User: The target is the Bradyrhizobium protein Blr8002, and the binder is an antibody Fv, numbered sequentially along each chain.

Target sequence: MELWMRALIIDPFKKEIREFEIEKSLCAYQAAVGGFIEFAVFIDRRDVLYVADLAKWPERFLVGAQRSYSGCGLVIGTTRDGDAAPAKVSADALRGVVRFP

Starting Fv: VH: QVQLVQSGAEVKKPGESLKISCKGSGYSFTEHWIGWVRQKPGKGLEWVGIIFAGYSKTRYSPSFQGLVTFSADKSSSTAYLQWSSLQASDTAIYYCARTWTQFGPDALGVWGQGTTVTVSS VL: QSVLTQPPSASGTPGQRVTISCSGGSSNVGVDSINWYQQLPATAPKLLIYNYDIRPSGVSDRFSGSKSGTSASLAISGLQSVDEADYFCAALDTNLRRILFGGGTKLTVL

Here is the predicted structure of the unmutated complex.
């Protein structure tokens, strides 16, 4: 059982995307997004973007044309059966679909 | 193996209260959402809402807001759906289901067998 | 109001390929992540496809999903009598964080 996995953080406060290792725990996930974690959208086939529920920070990021989120986003992977897994998307690929307004 | 087992069928009269249960096993109960879905006789599926068992954080469909209450008991890994005053229109099968991803609300991946609730005078 | 529209029925003969559509109207802003459920007679629904085209473990590869704009389709290839069931699409309304179900499609295998 791996206790840590590759993840990415989308940080609109610093306007950057960072790779890091995150502990496989609800507490770690919620610390990364700064609140109660909630599903936002699939980034690709199996990577998922999570954000803080009811986030109200003015700092935002966009995914694609029309999806806007407040505060930090956490990207981690998902097995085909819904379990948490290491993120597969590269930081460069994620930068290609994320904008900081 | 992830499994949800629901309580047995209920026959009630209008105005009576009811609490039905959904016991989860084979997964970390406190780290997943449980959704509730209604299916009236001969009709489709209606989303009632979801509860995150770890914090008892709830989100109700607007159609059910104020009409039902969700709760969860961590020690028994059981989620509950509760009415304070049943109406005949509550007659339906009620399913519980665990969300597919850990932090829904997304697809409903594992379903209980359903609890038939009949409300008649 | 947000609505997912499915044909009320579909039919095919064994061995054929059948598709079932699921369309959101233009007013379904924020609707995404279409999922498909199979409900065999007198049983609970079962997740067949999530996020348009991802098949969970244990689901036959005869089932596939696709996306076109705000619409989705479920395809069943090599149709078998055991596929006779109700099929529901569902979407996540990402703005309101709630699940919307389609009205369902009754598939008959002739």
């Amino acid at each position: 059982m791996e206790l840590w996995m590759r993840a990415l953080i989308i940080d609109p406060f610093k306007k950057e995307i960072r790779e890091f290792e995150i502990e496989k725990s609800l507490c770690a996930y919620q610390a990364a997004v700064g609140g109660f974690i909630e599903f936002a959208v699939f980034i690709d086939r199996r990577d998922v973007l999570y954000v803080a529920d009811l986030a109200k920070w003015p700092e935002r990021f966009l995914v694609g044309a029309q999806r806007s989120y407040s505060g930090c986003g956490l990207v981690i992977g998902t097995t085909r059966d819904g379990d948490a897994a290491p993120a597969k998307v590269s930081a460069d690929a994620l930068r290609g679909v994320v904008r900081f307004p | 193996q992830v499994q949800l087992v629901q309580s047995g069928a209920e026959v009630k009269k209008p105005g009576e209260s009811l609490k039905i249960s959904c016991k989860g096993s084979g997964y970390s109960f406190t780290e997943h959402w449980i959704g509730w879905v209604r299916q009236k006789p001969g009709k489709g599926l209606e989303w009632v809402g979801i509860i995150f068992a770890g914090y008892s954080k709830t989100r109700y469909s607007p159609s059910f807001q104020g009409l039902v209450t969700f709760s969860a008991d961590k020690s028994s890994s059981t989620a509950y759906l509760q009415w304070s005053s049943l109406q005949a229109s509550d007659t339906a099968i009620y399913y519980c289901a665990r969300t597919w991803t850990q932090f829904g609300p997304d697809a409903l991946g594992v379903w209980g067998q359903g609890t038939t609730v009949t409300v008649s005078s | 109001q947000s609505v997912l529209t499915q044909p009320p029925s579909a039919s095919g003969t064994p061995g054929q390929r059948v598709t079932i559509s699921c369309s959101g109207g233009s007013s379904n802003v924020g609707v995404d992540s279409i999922n498909w459920y199979q409900q065999l007679p007198a049983t609970a629904p079962k997740l067949l496809i999530y996020n348009y085209d991802i098949r969970p473990s244990g689901v036959s590869d005869r089932f596939s999903g696709s996306k076109s704009g705000t619409s989705a389709s479920l395809a069943i290839s090599g149709l078998q009598s055991v596929d006779e069931a109700d099929y529901f699409c569902a979407a996540l309304d990402t703005n309101l964080r709630r699940i919307l179900f389609g009205g369902g499609t009754k598939l008959t295998v002739l």

Advisor: All structures and binding effects here are computational predictions, with no experimental measurements behind them.

User: What happens with VH Y55->Q, F103->Y and G104->S?

Advisor: VH Y55 hydrogen-bonds to the target's Q30 and rests on F36. VH F103 nestles among target L26, Y29, I37 and Y50, with a backbone bond to F39, while VH G104 grazes E38 and F39. This step ranks better and becomes the parent sequence. VH Q55 adds L26, VH Y103 keeps its hydrophobic neighbors but loses the backbone bond, and VH S104 meets F39. VH K57 also gains bonds to I37 and E38. Fuller coverage of this patch may explain the gain.

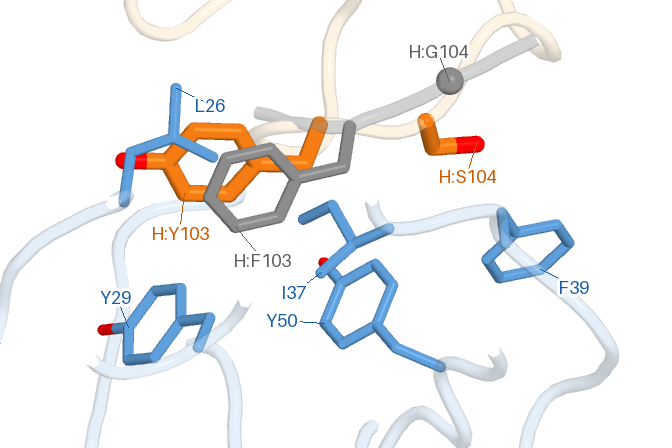
VH F103->Y and G104->S by target L26, Y29, I37, F39 and Y50, with old side chains gray, new ones orange and target residues blue. Each close-up shows one of several predicted models, with close polar atoms joined by dashes; the description keeps to bonds found in a majority of the models.

User: What about VL P56->G, S57->T and R97->Y?

Advisor: VL P56 brushes target R80, VL S57 hydrogen-bonds to D81, and VL R97 forms salt bridges with target E38 and D53. The variant comes out far behind in the prediction. VL G56 loses contact and VL T57 keeps the bond. VL Y97 lies against E38 but cannot balance its charge, a likely cost.

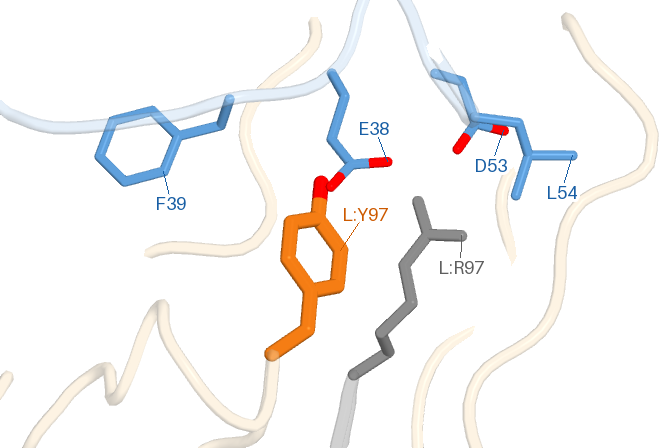
VL R97->Y near target E38, F39, D53 and L54.

User: And VH T101->N with VL R97->P?

Advisor: VH T101 sits loosely by target F42, V48, Y50, T78 and G82, and VL R97 pairs with the acidic patch. The pair ranks much worse. VH N101 leans on G82, while VL P97 loses the target altogether. Again the acids lose a partner, though a polar amide beside F42 may also hurt.

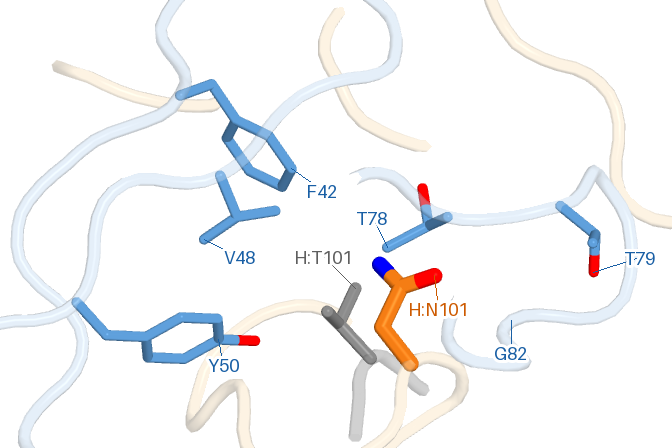
VH T101->N near target F42, V48, Y50, T78 and G82.

User: How do VH Q55->E, R98->K and S104->A fare with VL R55->K?

Advisor: VH Q55 touches target L26, Q30 and F36, VH R98 skims D81, and VH S104 rests on F39. VL R55 bonds through its backbone to the like-charged R80. Together the edits rank worse. VH E55 still bonds to Q30 and VH A104 still meets F39, but neither lysine holds a contact. VH K57 lets go of I37 and E38, perhaps distracted by the new acid nearby.

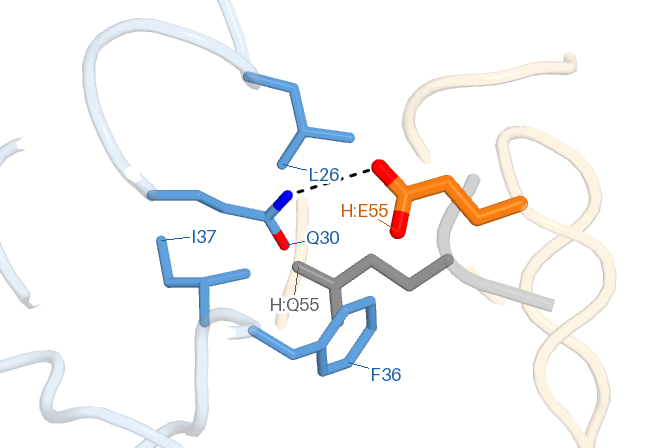
VH Q55->E near target L26, Q30, F36 and I37.

User: What comes of VH R59->S, Y103->P and P105->L with VL L92->E?

Advisor: VH R59 pairs with target E38, VH Y103 fills the L26 pocket, and VH P105 and VL L92 press on F39. This step falls far behind in the prediction. No reliable bound arrangement emerges, so its contacts cannot be read. Removing a positive charge, dropping a ring and placing an acid by F39 could each contribute.

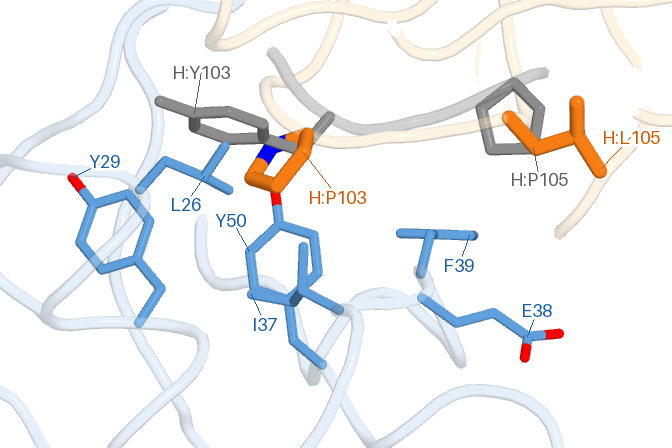
VH Y103->P and P105->L with target L26, Y29, I37, E38, F39 and Y50.

User: And VH S28->T with T101->I?

Advisor: VH S28 has no lasting contact, and VH T101 only grazes the surface around target F42. The result comes out ahead in the prediction and is the new parent sequence. VH T28 stays clear of the target, while VH I101 packs against F42 and G82, and VL S33 also reaches F42. A branched hydrocarbon plausibly suits that aromatic surface, although the edit is never scored alone.

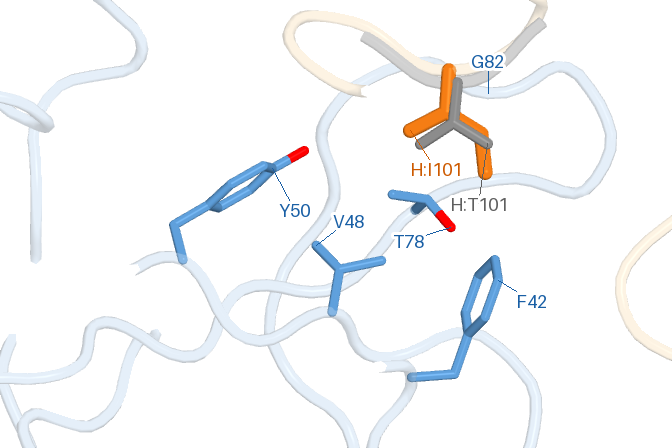
VH T101->I near target F42, V48, Y50, T78 and G82.

User: What do VH E31->D and Q102->K do alongside VL V29->S and I54->V?

Advisor: VH E31 and VL V29 make no stable contact. VH Q102 bonds through its backbone to target Y50 and G82, and VL I54 lies against R45, R46 and R80. The combination ranks better and is carried forward as the parent sequence. VH D31 stays free, VH K102 keeps the Y50 bond, and VL V54 retains its neighbors. New hydrogen bonds join the VL S29 backbone to R67 and VL N51 to the D44 backbone, so VL may sit more snugly.

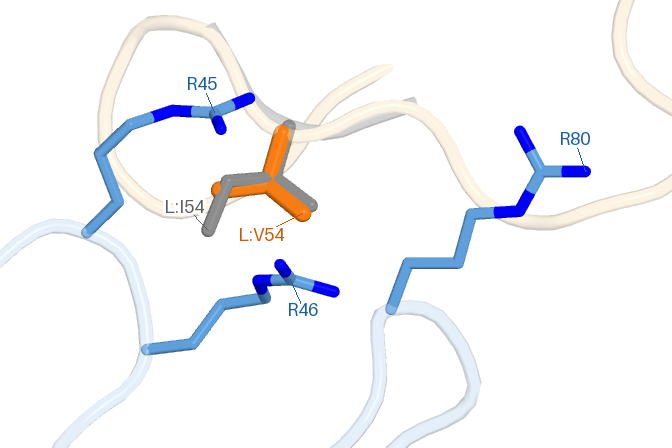
VL I54->V near target R45, R46 and R80.

User: How about VH P105->I and VL T94->Q?

Advisor: VH P105 rests on target F39, and VL T94 brushes A40 and R67. The ranking is essentially unchanged, so the parent sequence stays. VL Q94 bonds to the A40 backbone and lies along R67, but VH I105 only skims F39, and the salt bridges from VH K57 to E38 and VL R97 to target D53 disappear. Gains and losses seem to cancel.

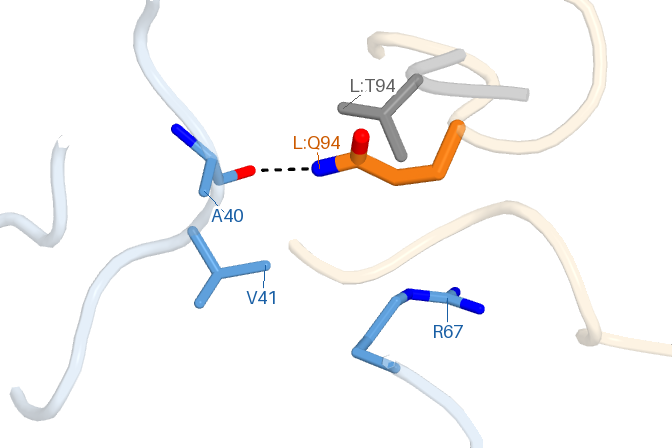
VL T94->Q near target A40, V41 and R67.

User: And VH I101->K and S104->A with VL D32->E?

Advisor: VH I101 covers target F42, VH S104 meets F39, and VL D32 touches V41 and pairs with R67. These edits rank far worse. VH K101 still reaches F42 and bonds to T78, VH A104 stays on F39, and VL E32 keeps the salt bridge. Partly burying a lysine's charge may be costly, and the bonds from VL S29 and N51 to R67 and D44 vanish.

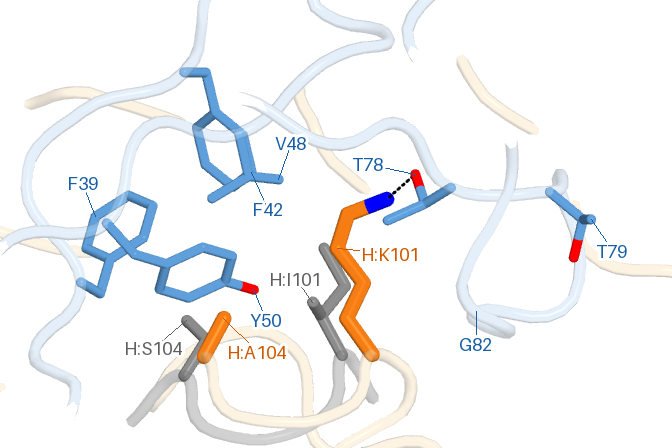
VH I101->K and S104->A near target F39, F42, Y50, T78 and G82.

User: What if VH S104->A comes with VL D32->T and S33->T?

Advisor: VH S104 sits on target F39, VL D32 on V41 and R67, and VL S33 on F42. This variant comes out level in the prediction and is not kept. VH A104 and VL T33 preserve their packing, while VL T32 gives up the R67 salt bridge. That bridge therefore looks dispensable, and alanine seems tolerable at VH 104.

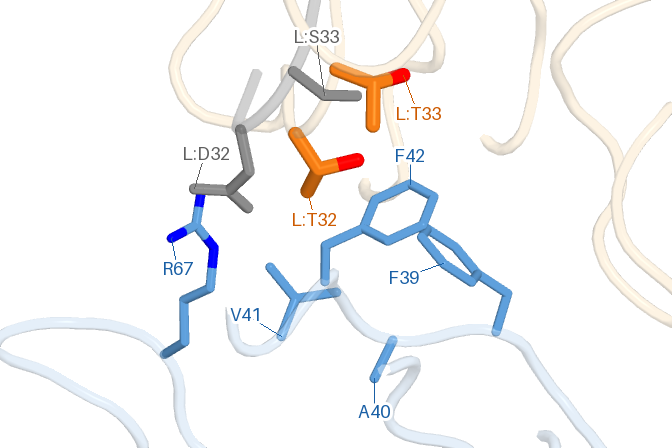
VL D32->T and S33->T near target F39, A40, V41, F42 and R67.

User: What about VH K57->R with VL L92->M and R97->N?

Advisor: VH K57 bonds to the target's I37 backbone and, like VL R97, pairs with its E38 and D53. VL L92 rests on F39. The step ranks worse. VH R57 preserves the lysine's bonds, but VL M92 and N97 both lose contact. Arginine at VH 57 apparently cannot make up for those losses.

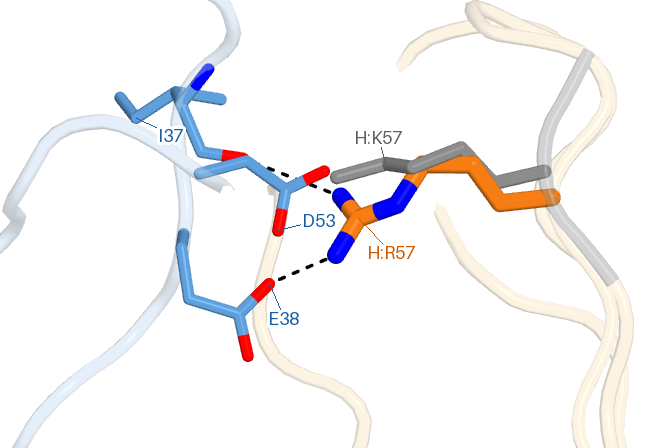
VH K57->R near target I37, E38 and D53.

User: And VL D32->N, Y50->K and R55->Y?

Advisor: VL D32 pairs with target R67. VL Y50, a framework residue, packs against F42 and R80 and bonds to the T79 and R80 backbone, while VL R55 sits near R80. The prediction puts this variant far behind. VL N32 bonds to the F42 backbone and VL Y55 to R80, but VL K50 merely grazes F42, and neighboring contacts with D44, R45 and R46 drop away. Trading a ring for a positive charge near these arginines is the likeliest cause.

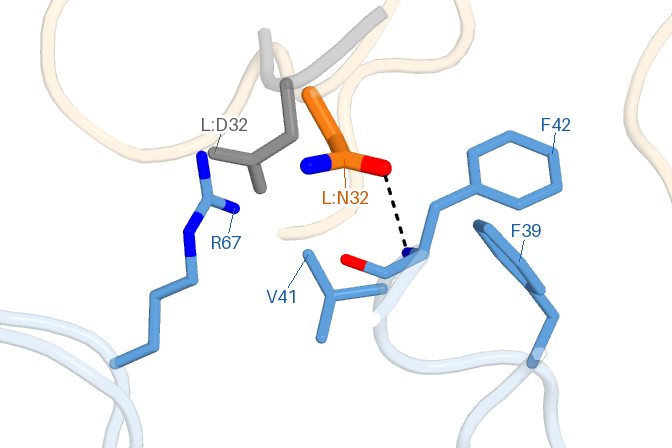
VL D32->N near target F39, V41, F42 and R67.

User: How does VH Y103->I fare with VL D53->I, L92->K and R97->K?

Advisor: VH Y103 occupies the target's L26 pocket, VL D53 pairs with R45, VL L92 touches F39, and VL R97 bridges target E38 and D53. The set ranks much worse. VH I103 keeps the same neighbors, and VL K92 stays on F39 while bonding to the A40 backbone. VL I53 loses its salt bridge and VL K97 loses E38, so poorer charge pairing probably contributes.

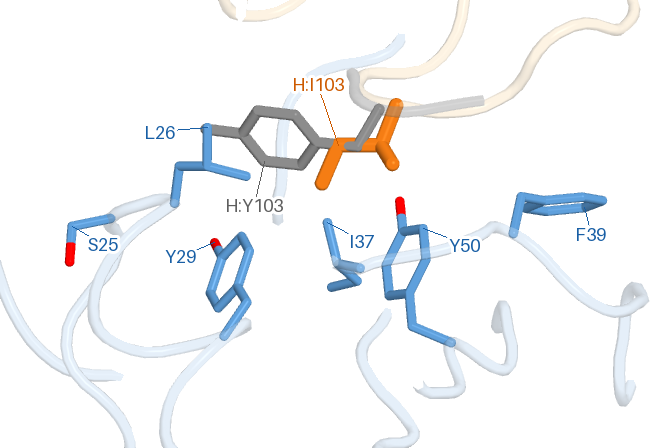
VH Y103->I near target L26, Y29, I37, F39 and Y50.

User: What happens with VH Q55->Y, Y103->F and S104->A?

Advisor: VH Q55 bonds to target Q30 beside F36, VH Y103 sits in its pocket, and VH S104 meets F39. This partial return to the start comes out behind in the prediction. VH Y55 bonds to the I37 backbone instead of Q30, while VH F103 and A104 keep their packing. Since the alanine was tolerated earlier, the reversions are the likelier cost, though their shares are unknown.

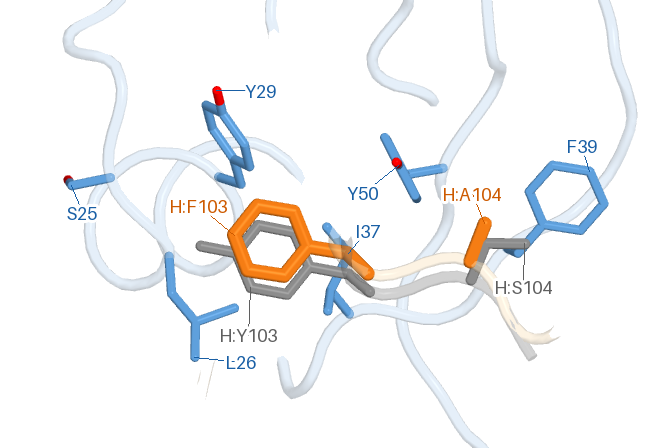
VH Y103->F and S104->A near target L26, Y29, I37, F39 and Y50.

User: And VH I101->F and Y103->N with VL V54->F?

Advisor: VH I101 touches target F42, VH Y103 spans L26, Y29, I37 and Y50, and VL V54 lies against R45, R46 and R80. The variant ranks worse. VH F101 adds T78 and G82, but VH N103 no longer reaches L26 or Y29, and VL F54 loses R80. An underfilled pocket may matter, as may crowding, since VL Y50 leaves F42.

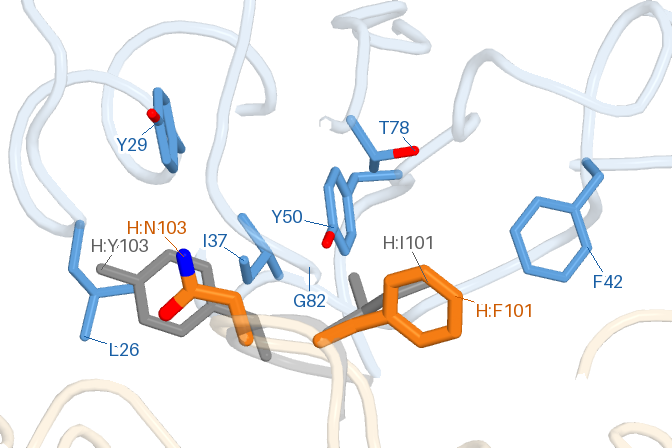
VH Y103->N and I101->F near target L26, Y29, I37, F42, Y50 and T78.

User: What about VL S33->R, N51->R, L92->R and T94->I?

Advisor: VL S33 and N51 flank target F42, with VL N51 also bonding to the D44 and R45 backbone. VL L92 rests on F39, and VL T94 skims A40 and R67. This step lands far behind in the prediction. The arginines find backbone bonds at F39, A40 and D44, but VL R33 leaves F42, VL R92 stops packing on F39, and VL I94 holds no contact. Bulky charges probably suit this aromatic strand poorly.

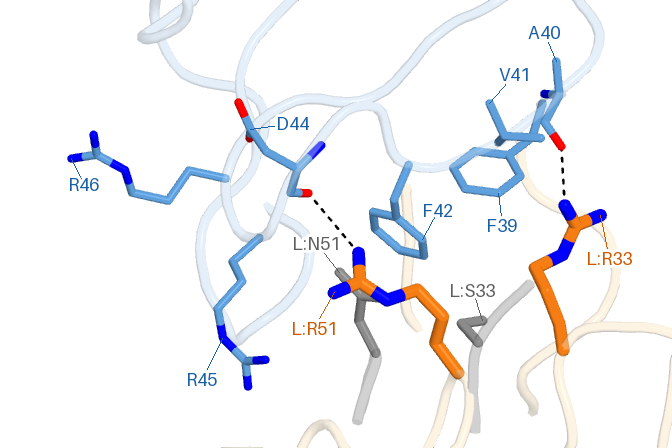
VL N51->R and S33->R near target F39, A40, F42, D44 and R45.

User: Which design is best overall, and what does this target want?

Advisor: The best carries VH S28->T, E31->D, Y55->Q, T101->I, Q102->K, F103->Y and G104->S, plus VL V29->S and I54->V. It ranks far better than the start, with a confidently predicted interface.

Its sequence: VH: QVQLVQSGAEVKKPGESLKISCKGSGYTFTDHWIGWVRQKPGKGLEWVGIIFAGQSKTRYSPSFQGLVTFSADKSSSTAYLQWSSLQASDTAIYYCARTWIKYSPDALGVWGQGTTVTVSS VL: QSVLTQPPSASGTPGQRVTISCSGGSSNSGVDSINWYQQLPATAPKLLIYNYDVRPSGVSDRFSGSKSGTSASLAISGLQSVDEADYFCAALDTNLRRILFGGGTKLTVL

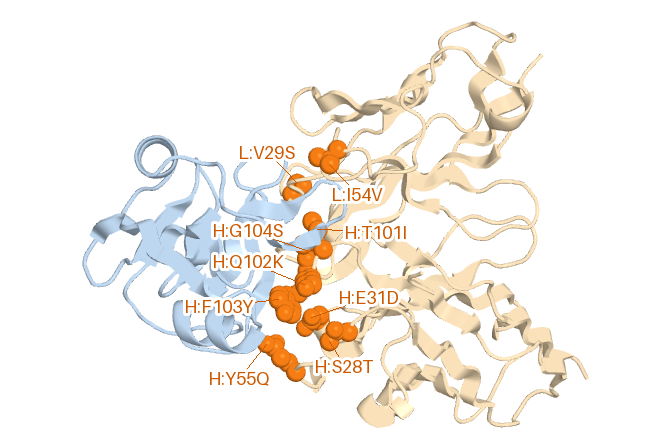
The final complex, with the target pale blue, the binder pale orange and side chains that differ from the start as orange spheres.

Edits always came in groups, so individual preferences are inferences. The predictions favor tyrosine at VH 103 for the pocket of target L26, Y29, I37 and Y50, with glutamine at VH 55 by Q30. Target F39 and F42 suit uncharged packing from VH I101, a small residue at VH 104, and VL Y50 and L92. Target E38 and D53 call for the positive charges of VH K57, VH R59 and VL R97, and every variant replacing VL R97 ranks worse. On the basic side, VL D53 pairs with R45 and VL V54 lies against the arginines, while the R67 salt bridge seems optional.

The predictions argue against stripping charge partners from the acidic patch, shrinking VH 103, or placing charged side chains against F39 and F42, even when they add hydrogen bonds.